Scientist: The target is a glyoxalase/fosfomycin resistance/dioxygenase domain-containing protein from Rothia: MAQMNVYLSNHHGTTREAFDFYEKLFGAQRDGLIRYRDMADALKSAGMYKEEWGEKIAHTAIKFDNMTLMGSDVMNEEAPEGAPASFLVYSADSVPDADRVFAALSEGGTVLYPLEMQVWEAYDRCCIDRFGTAWEVMYEGQNL

The starting design is an 89-residue minibinder: RRERRFRVSGRLEGGRLRITLRDLDSDESYSMTIPKALFRHYIQLLRAKIRYLAYAISRAESEEELEELEERARALRARLRVIVRRARR

The predicted pose of the binder on its target:
């Protein structure tokens, strides 16, 4: 079944404070609170870690009945100027559904460089629509 | 140059997953070890980083910058692919 989620990228280093606030305000269930330090070994080999990032939040989420709000701290040197602070994430039911939705969203907008997987039926494309909203449209065929 | 060649391997050792990515063109190796309990969280972080690389690629101002960003993005997607396969098991 198709699902809409949201990923928030915090360029101010305040993801912990923001998600503590959202969790309490909405009464939503927290799902993880992972610092960059907690994953340092895995992140260093990919160039995604500096010691000054250690206490910043690599990933956290709060769950609602029908959506998940996710977030991380994104350091300025990781994101170009003007990078979206949020992505709406459409998790499609099928590749044809994902392709139909992405075509509609990207019409008149900007397709971001596709980093597509080639070895199985999967879909993962991003765009900024003609209204300035950033989207990820995905289908992986299996739950994570 | 257009298609980078990679060899990807993964081994589960004592509750941790060791993933090695060898770039067959540069002969460089990249490896990581992640606790199995954190697979789901790491998957979401990798997807977020790949989204920012995709945005950065769309804004690259030189061929040198573009090539560097694309290589990083392909390496991260290779890592994500292996981890997602492991998470499904």
């Amino acid at each position: 079944m198709a699902q809409m989620n949201v990923y928030l990228s915090n360029h101010h280093g305040t993801t912990r404070e923001a998600f503590d606030f959202y969790e309490k305000l909405f009464g939503a269930q927290r799902d993880g609170l992972i610092r960059y330090r907690d994953m340092a070994d895995a992140l260093k080999s990919a160039g995604m870690y500096k010691e000054e990032w250690g206490e910043k939040i690599a990933h956290t989420a709060i769950k609602f009945d029908n959506m998940t709000l996710m977030g991380s701290d994104v350091m300025n040197e990781e994101a170009p100027e003007g990078a979206p602070a949020s992505f709406l994430v459409y998790s499609a039911d099928s590749v044809p559904d994902a392709d139909r939705v992405f075509a509609a969203l990207s019409e008149g907008g900007t397709v971001l460089y596709p980093l597509e997987m080639q070895v199985w039926e999967a879909y993962d494309r991003c765009c900024i629509d003609r209204f300035g909203t950033a989207w990820e449209v995905m289908y992986e065929g299996q739950n994570l | 140059r257009r298609e980078r060649r990679f060899r990807v391997s993964g081994r589960l050792e004592g509750g941790r997953l060791r993933i090695t990515l060898r770039d067959l063109d540069s002969d460089e190796s990249y490896s990581m070890t992640i606790p199995k309990a954190l697979f789901r969280h790491y998957i979401q972080l990798l997807r977020a980083k790949i989204r920012y690389l995709a945005y950065a690629i769309s804004r690259a101002e030189s061929e040198e910058e573009l090539e560097e960003l694309e290589e990083r993005a392909r390496a991260l997607r290779a890592r994500l692919r292996v981890i997602v396969r492991r998470a499904r098991r």

How does it sit?

Colleague: All structures and outcomes here come from computation, with no experiment to confirm them. The binder's first helix lies across target strands and loops, with Y42 against target M39, A42 and L43, R51 pairing with target E136, and Y55 on the target's P80–P84 loop. Its second helix adds contacts with target M48, Y113 and W120.

Scientist: The first mutant has A54V and Y55L. Binder A54 grazes target L112, Y113 and L115, while Y55 lies on that loop and hydrogen-bonds to the backbone of target G82. What happens to engagement?

Colleague: Probably much weaker engagement, with no reliable docked structure. Leucine cannot make tyrosine's hydrogen bond, and branched valine may crowd its neighbours, but either could be responsible.

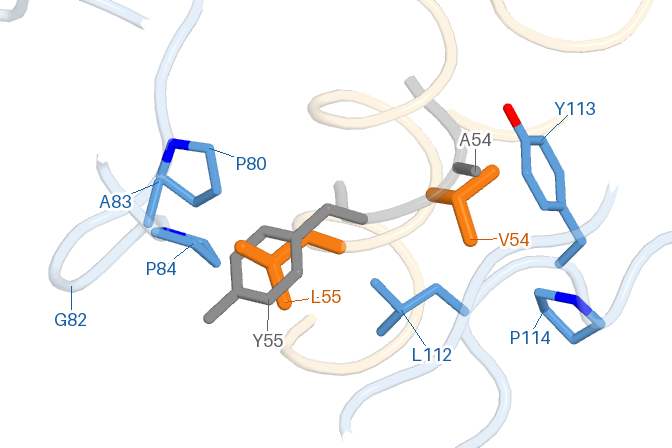
Y55L and A54V near target P80, G82, P84 and Y113, with old side chains gray, new ones orange and target residues blue. In every panel, a dashed line is a polar contact in that particular model; the text goes by what most predictions agree on, which may be fewer bonds.

Scientist: Back on the starting design, take L45A and Y52D in the first helix. L45 touches target L43 and A58; Y52 hydrogen-bonds to target S9 and P84 and rests on V74 and A83. Does it bind better?

Colleague: Yes, the prediction is far better, making this the current lead. A45 fits against target I34, M39 and A58, D52 keeps only target V74, and binder L53 now reaches target M48. Shedding bulk may let the helix seat better, though neither substitution can take the credit alone.

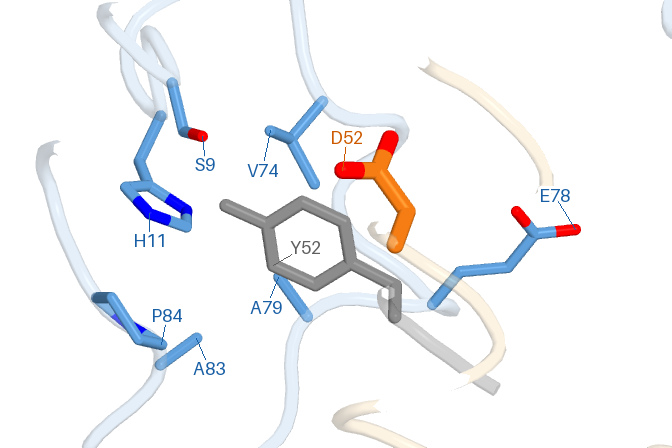
Y52D near target S9, V74, A83 and P84.

Scientist: Binder I43, in the same helix, just brushes target L144. How does I43Y change predicted affinity?

Colleague: It falls sharply. The tyrosine reaches target E140 and L144, but binder R47 stops packing on E140 and shifts toward target E136 and M138. The ring may be displacing a useful neighbour.

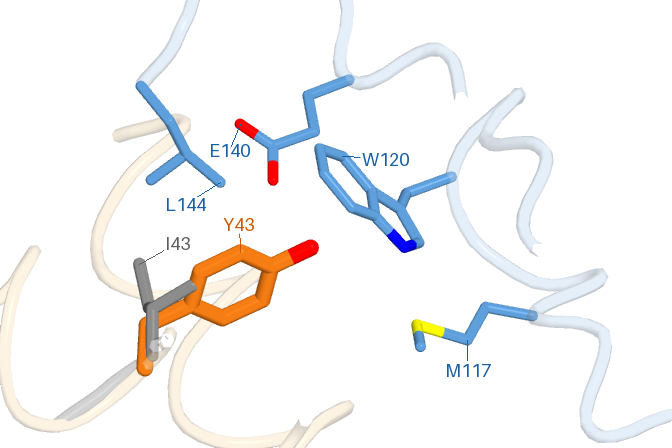
I43Y near target W120, E140 and L144.

Scientist: Binder I50 rests on target L115. Is I50F expected to enhance or reduce affinity?

Colleague: It is expected to reduce it greatly. Phenylalanine keeps L115 and adds target M117, yet binder A56 and A73 lose target P80 and Y113. Although the patch is hydrophobic, a ring may be large enough to lever other contacts apart.

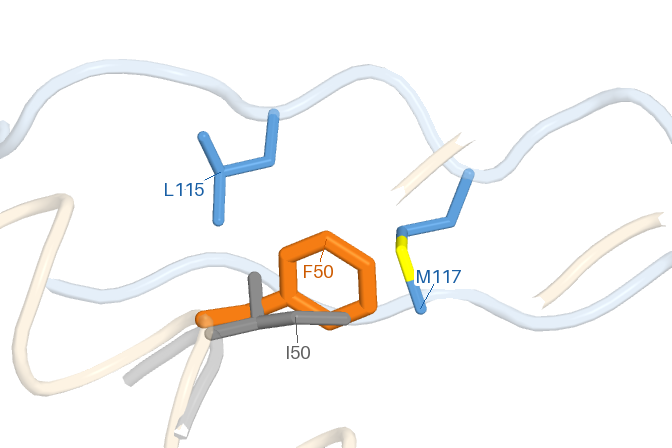
I50F beside target L115 and M117.

Scientist: Consider R51L, Y55M and A73W. R51 lies on target Y7 and F87 and pairs with E136, Y55 holds the target's P80–P84 loop, and A73, in the second helix, touches target Y113. True or false: binding weakens.

Colleague: True, it is predicted to be far weaker, and no dependable pose emerges. Losing a salt bridge, losing a hydrogen bond or forcing in tryptophan could each explain it.

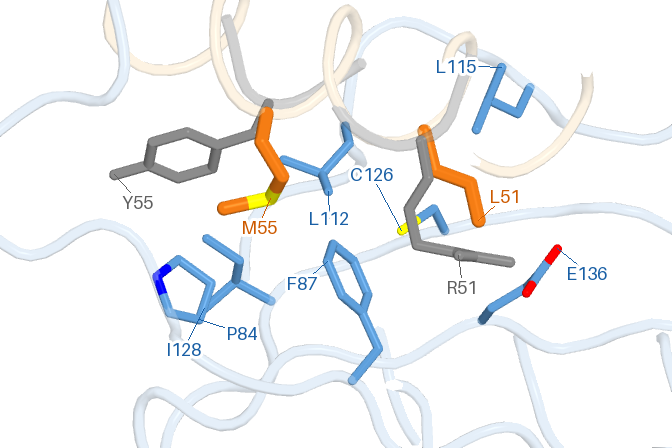
Y55M and R51L near target P84, F87 and E136.

Scientist: Binder Q44, in the first helix, touches target H59. What does Q44E do to engagement?

Colleague: Probably stronger engagement, and it becomes the current lead. E44 stays on H59, while binder R40 gains a salt bridge to target E140 and contact with L144. The glutamate may help position R40, and the gain comes despite its own closeness to the like-charged E140.

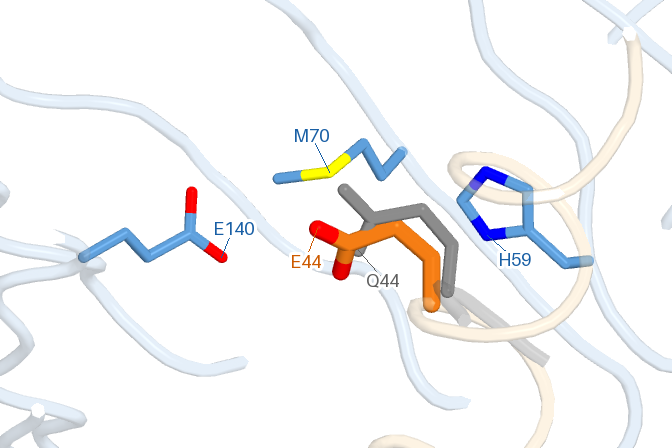
Q44E near target H59, M70 and E140.

Scientist: Now E44L, L53F and R81K. E44 sits on target H59, L53 on target M48, and R81, in the second helix, pairs with target E116. Is binding better?

Colleague: No, it is predicted to be far worse. L44 keeps H59 and F53 adds target E78, but K81 loses the salt bridge and only skims target V119. Binder Y42 also leaves target I34. The cost cannot be assigned to one substitution.

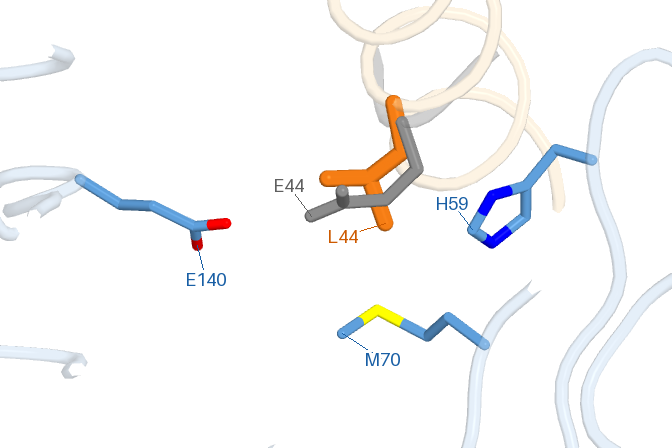
E44L near target H59, M70 and E140.

Scientist: Binder R47 touches target L115 and forms salt bridges with D124 and E140; A54 now rests on target Y113. What do R47Y and A54V do to predicted affinity?

Colleague: It drops steeply, leaving no trustworthy pose. Tyrosine cannot balance two acidic groups as arginine does. However, A54V has now appeared in two mutants that fail to dock convincingly, so it is also a suspect.

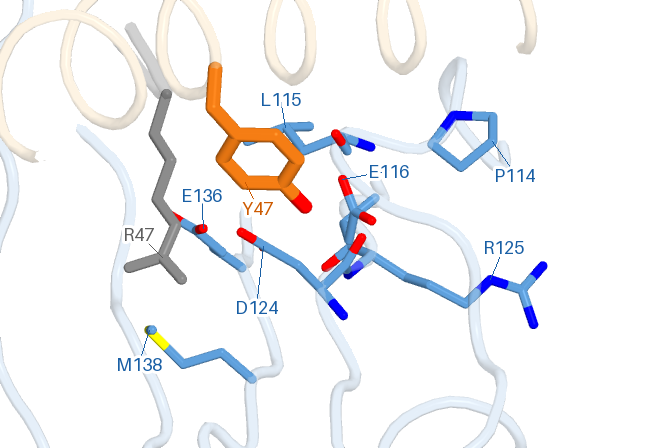
R47Y, laid onto the earlier design's pose, near target L115, D124 and E136.

Scientist: Take I43W, E44M and R81Y. I43 is at the fringe of target L144, E44 on target H59, and R81 paired with target E116. Enhancing or reducing?

Colleague: Expected to be strongly reducing. W43 meets L144, M44 keeps H59, and Y81 trades the salt bridge for target W120. Binder Y30 loses target K44 and S45. The result echoes the earlier ring at position 43, though the two lost charges may matter too.

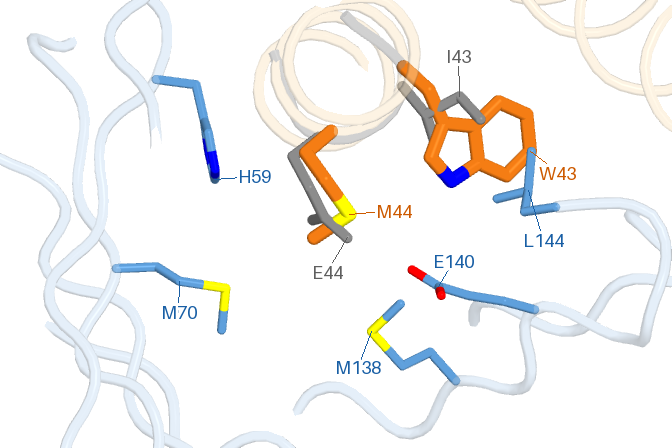
E44M and I43W near target H59, E140 and L144.

Scientist: Binder Y42 lies against target I34, D38 and M39 and hydrogen-bonds to the D38 backbone. True or false: Y42R weakens binding.

Colleague: True, predicted binding is far weaker, with no convincing placement. This substitution comes alone, so the position clearly matters in the model. A flexible, charged chain probably cannot replace a flat ring against isoleucine and methionine.

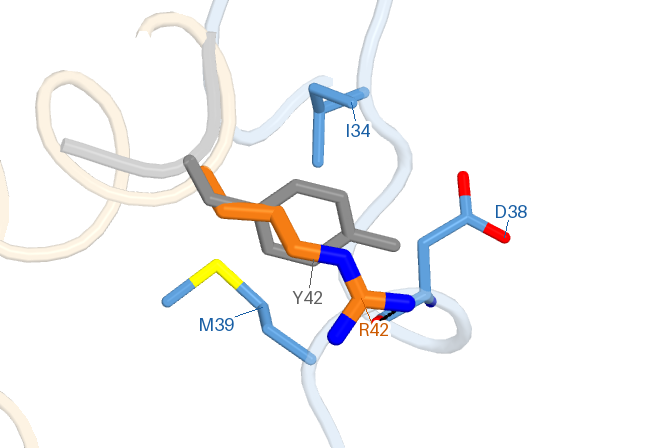
Y42R beside target I34, D38 and M39.

Scientist: What about engagement with R47Y, D52P and A73S? R47 bridges target D124 and E140, D52 touches target V74, and A73 touches target Y113.

Colleague: Probably far weaker, again without a reliable pose. Both mutants containing R47Y behave this way, but proline can disrupt a helix and serine makes a small packing site polar, so the cause remains open.

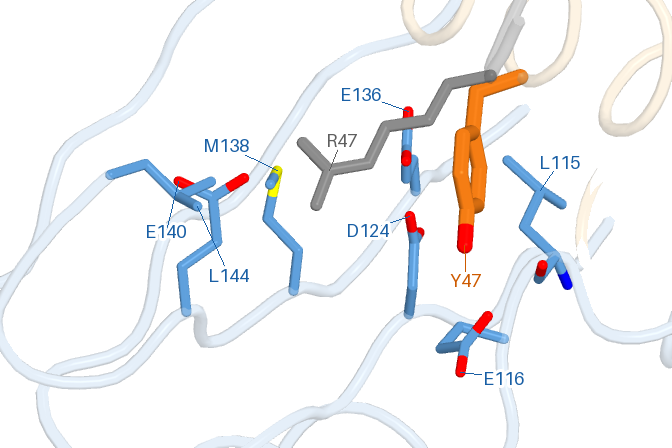
R47Y, laid onto the earlier design's pose, near target L115, D124 and E140.

Scientist: In the second helix, binder R79 touches target A42 and hydrogen-bonds to S45. Does R79V bind better?

Colleague: Yes, better in the prediction, and it is now the current lead. Valine keeps A42 without the hydrogen bond, and binder R51 gains target C126. A compact nonpolar group may suit the alanine's surface better than a long, charged one.

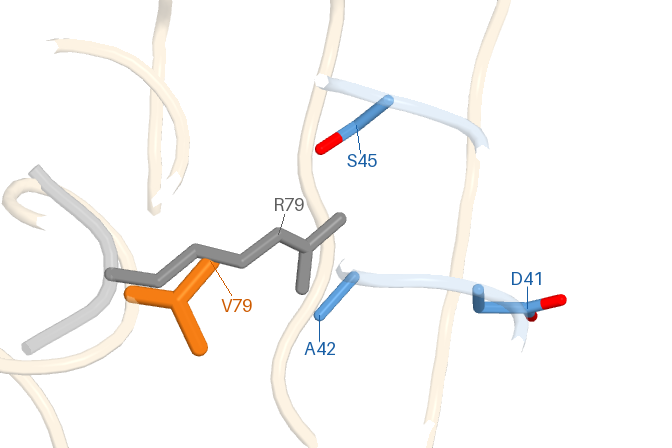
R79V beside target D41, A42 and S45.

Scientist: Binder E64, also in the second helix, has no lasting target contact. Describe predicted affinity with E64D.

Colleague: It holds steady, so the lead stays. D64 keeps the charge and remains clear of the target. A salt bridge between binder R81 and target E116 shows up without an evident benefit.

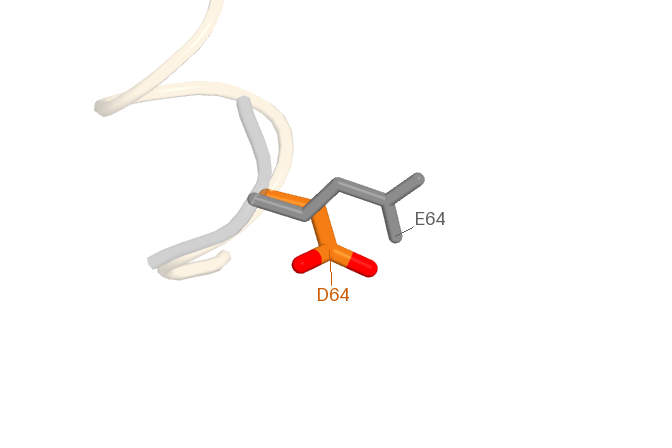
E64D, with no target residue close enough to be drawn.

Scientist: Next are Y30F, K49R and L80M. Y30, on the third strand, touches target D41, K44 and S45. K49, in the first helix, hydrogen-bonds to target Y36 and the D73 backbone. L80, in the second, has no stable contact. Enhancing or reducing?

Colleague: Expected to be enhancing, and all three enter the current lead. R49 keeps both bonds, adds others to target S72 and the A58 backbone, and touches target L43. F30 retains only D41, and M80 makes no steady contact. Arginine's extra hydrogen-bond donors are a plausible explanation, but K49R is not isolated.

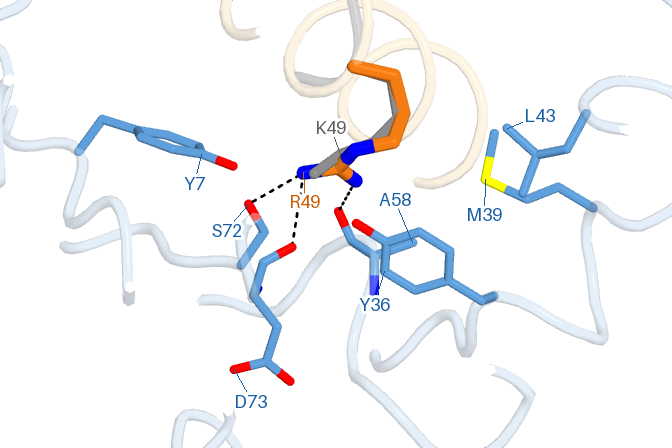
K49R among target Y36, L43, A58, S72 and D73.

Scientist: Binder S58, in the first helix, hardly reaches target L112. True or false: S58T weakens binding.

Colleague: False; predicted binding barely shifts, and the lead is unchanged. Threonine settles on L112, but binder A73 and R77 lose target Y113, so gains and losses may cancel.

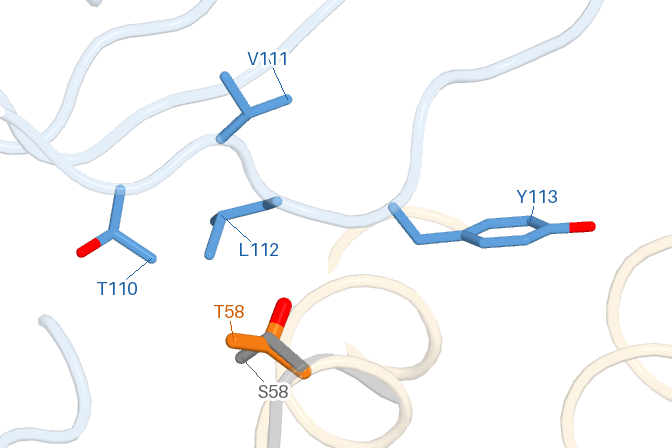
S58T near target L112 and Y113.

Scientist: In the second helix, R72 lies on target A46 and M48, and R88 hydrogen-bonds to the backbone of target E140. What follows from R72L and R88Y?

Colleague: Probably weaker engagement. L72 keeps only A46, Y88 swaps the hydrogen bond for contact with target Q142, and binder R40 loses its salt bridge to target E140. Either substitution could contribute.

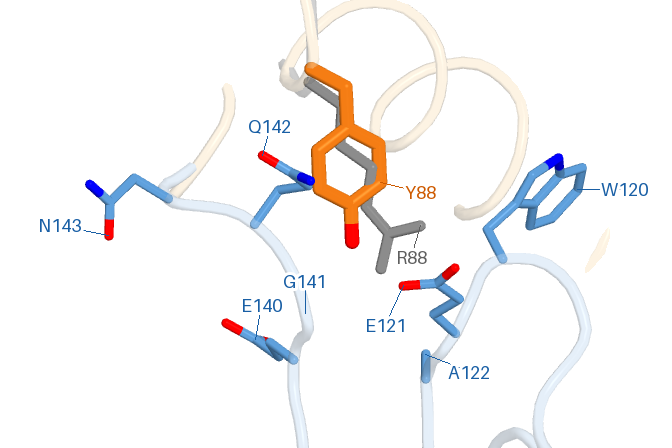
R88Y near target E140, Q142 and N143.

Scientist: And R72Y alone, at that same contact with target A46 and M48? Is binding better?

Colleague: No, it is predicted to be worse. Tyrosine also keeps A46 and misses M48, while binder L21 and M32 lose target D41. This site may need a long, flexible side chain to span both residues.

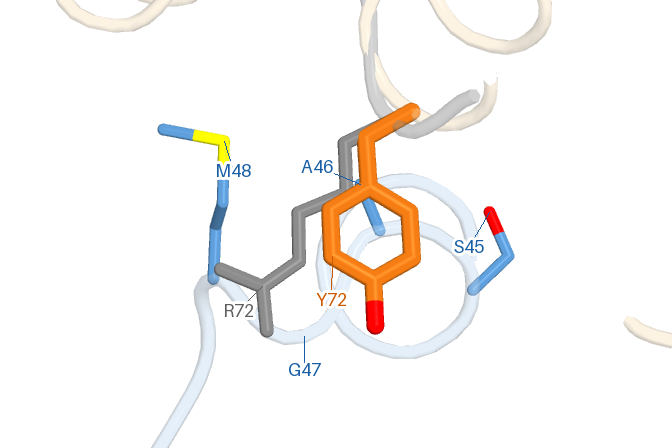
R72Y beside target A46 and M48.

Scientist: Combine S58T, at the edge of target L112, with R72K, over target A46 and M48. How does predicted affinity respond?

Colleague: It stays about level, so neither is carried forward. K72 keeps both contacts, and T58 touches L112 and hydrogen-bonds to the backbone of target Y113. Since S58T is neutral alone, lysine seems a fair replacement. It shares arginine's reach and charge, and either could matter.

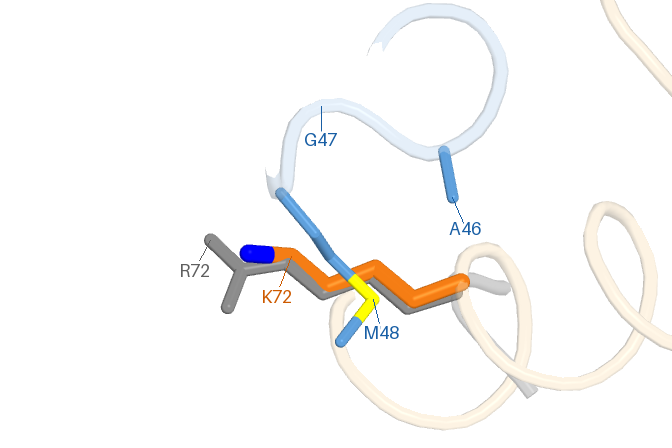
R72K beside target A46, G47 and M48.

Scientist: Binder L46, in the first helix, rests on target M39. Is L46E enhancing or reducing?

Colleague: Expected to be reducing. Glutamate still touches M39, but binder R49 loses its bond to target D73 and binder R72 leaves target A46. A charge is probably costly against this nonpolar surface.

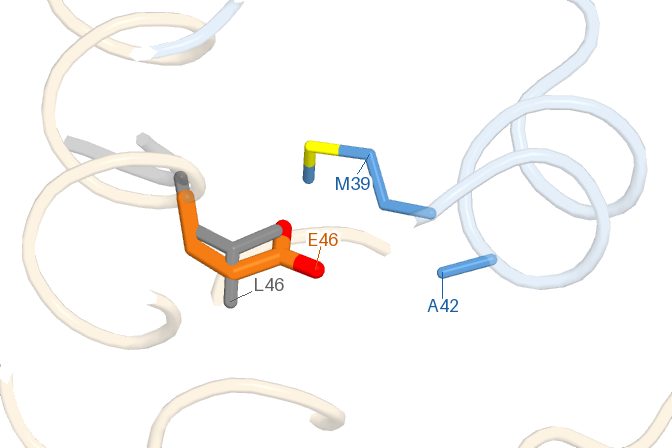
L46E beside target M39 and A42.

Scientist: Which design is best overall?

Colleague: The one carrying Y30F, Q44E, L45A, K49R, Y52D, R79V and L80M. It is predicted to bind far better than the start, with a confidently modelled interface.

Its sequence is: RRERRFRVSGRLEGGRLRITLRDLDSDESFSMTIPKALFRHYIEALRARIRDLAYAISRAESEEELEELEERARALRAVMRVIVRRARR

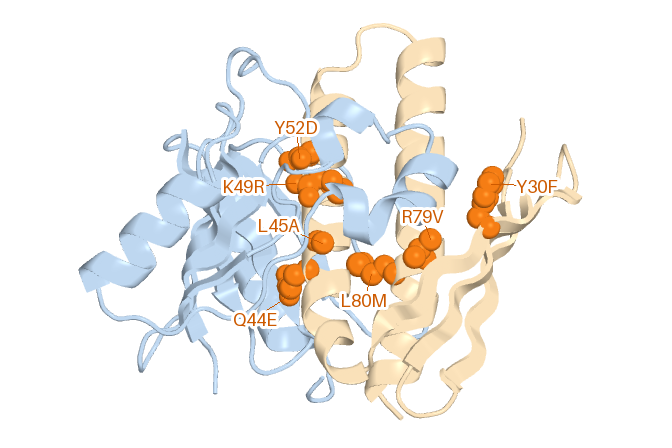
The final complex, with the target pale blue, the binder pale orange and side chains that differ from the start as orange spheres.

Scientist: So what does this target want from a binder?

Colleague: The predictions favor a closely seated first helix. On its nonpolar contacts, they favor tyrosine at binder position 42 against target I34 and M39, leucine at 46 on target M39, and isoleucine at 50 on target L115. Smaller residues at 45 and 52, alanine and aspartate, are favored as a pair.

Among polar contacts, glutamate at 44 is favored beside target H59. The best model also has binder R40 pairing with target E140, R47 with D124 and E140, and R51 with E136, while binder R49 and Y55 hydrogen-bond to the target backbone. Support for keeping R47, R49, R51 and Y55 comes from their contacts and from combined substitutions, so it is less certain. The second helix does best with compact valine at 79 and arginine or lysine at 72.

The predictions argue against rings at 43, 50 and 72, arginine at 42 and glutamate at 46, and they suggest caution about enlarging A54 or A73. An added contact is no guarantee of better predicted binding, because bulk at one position can come with lost contacts elsewhere.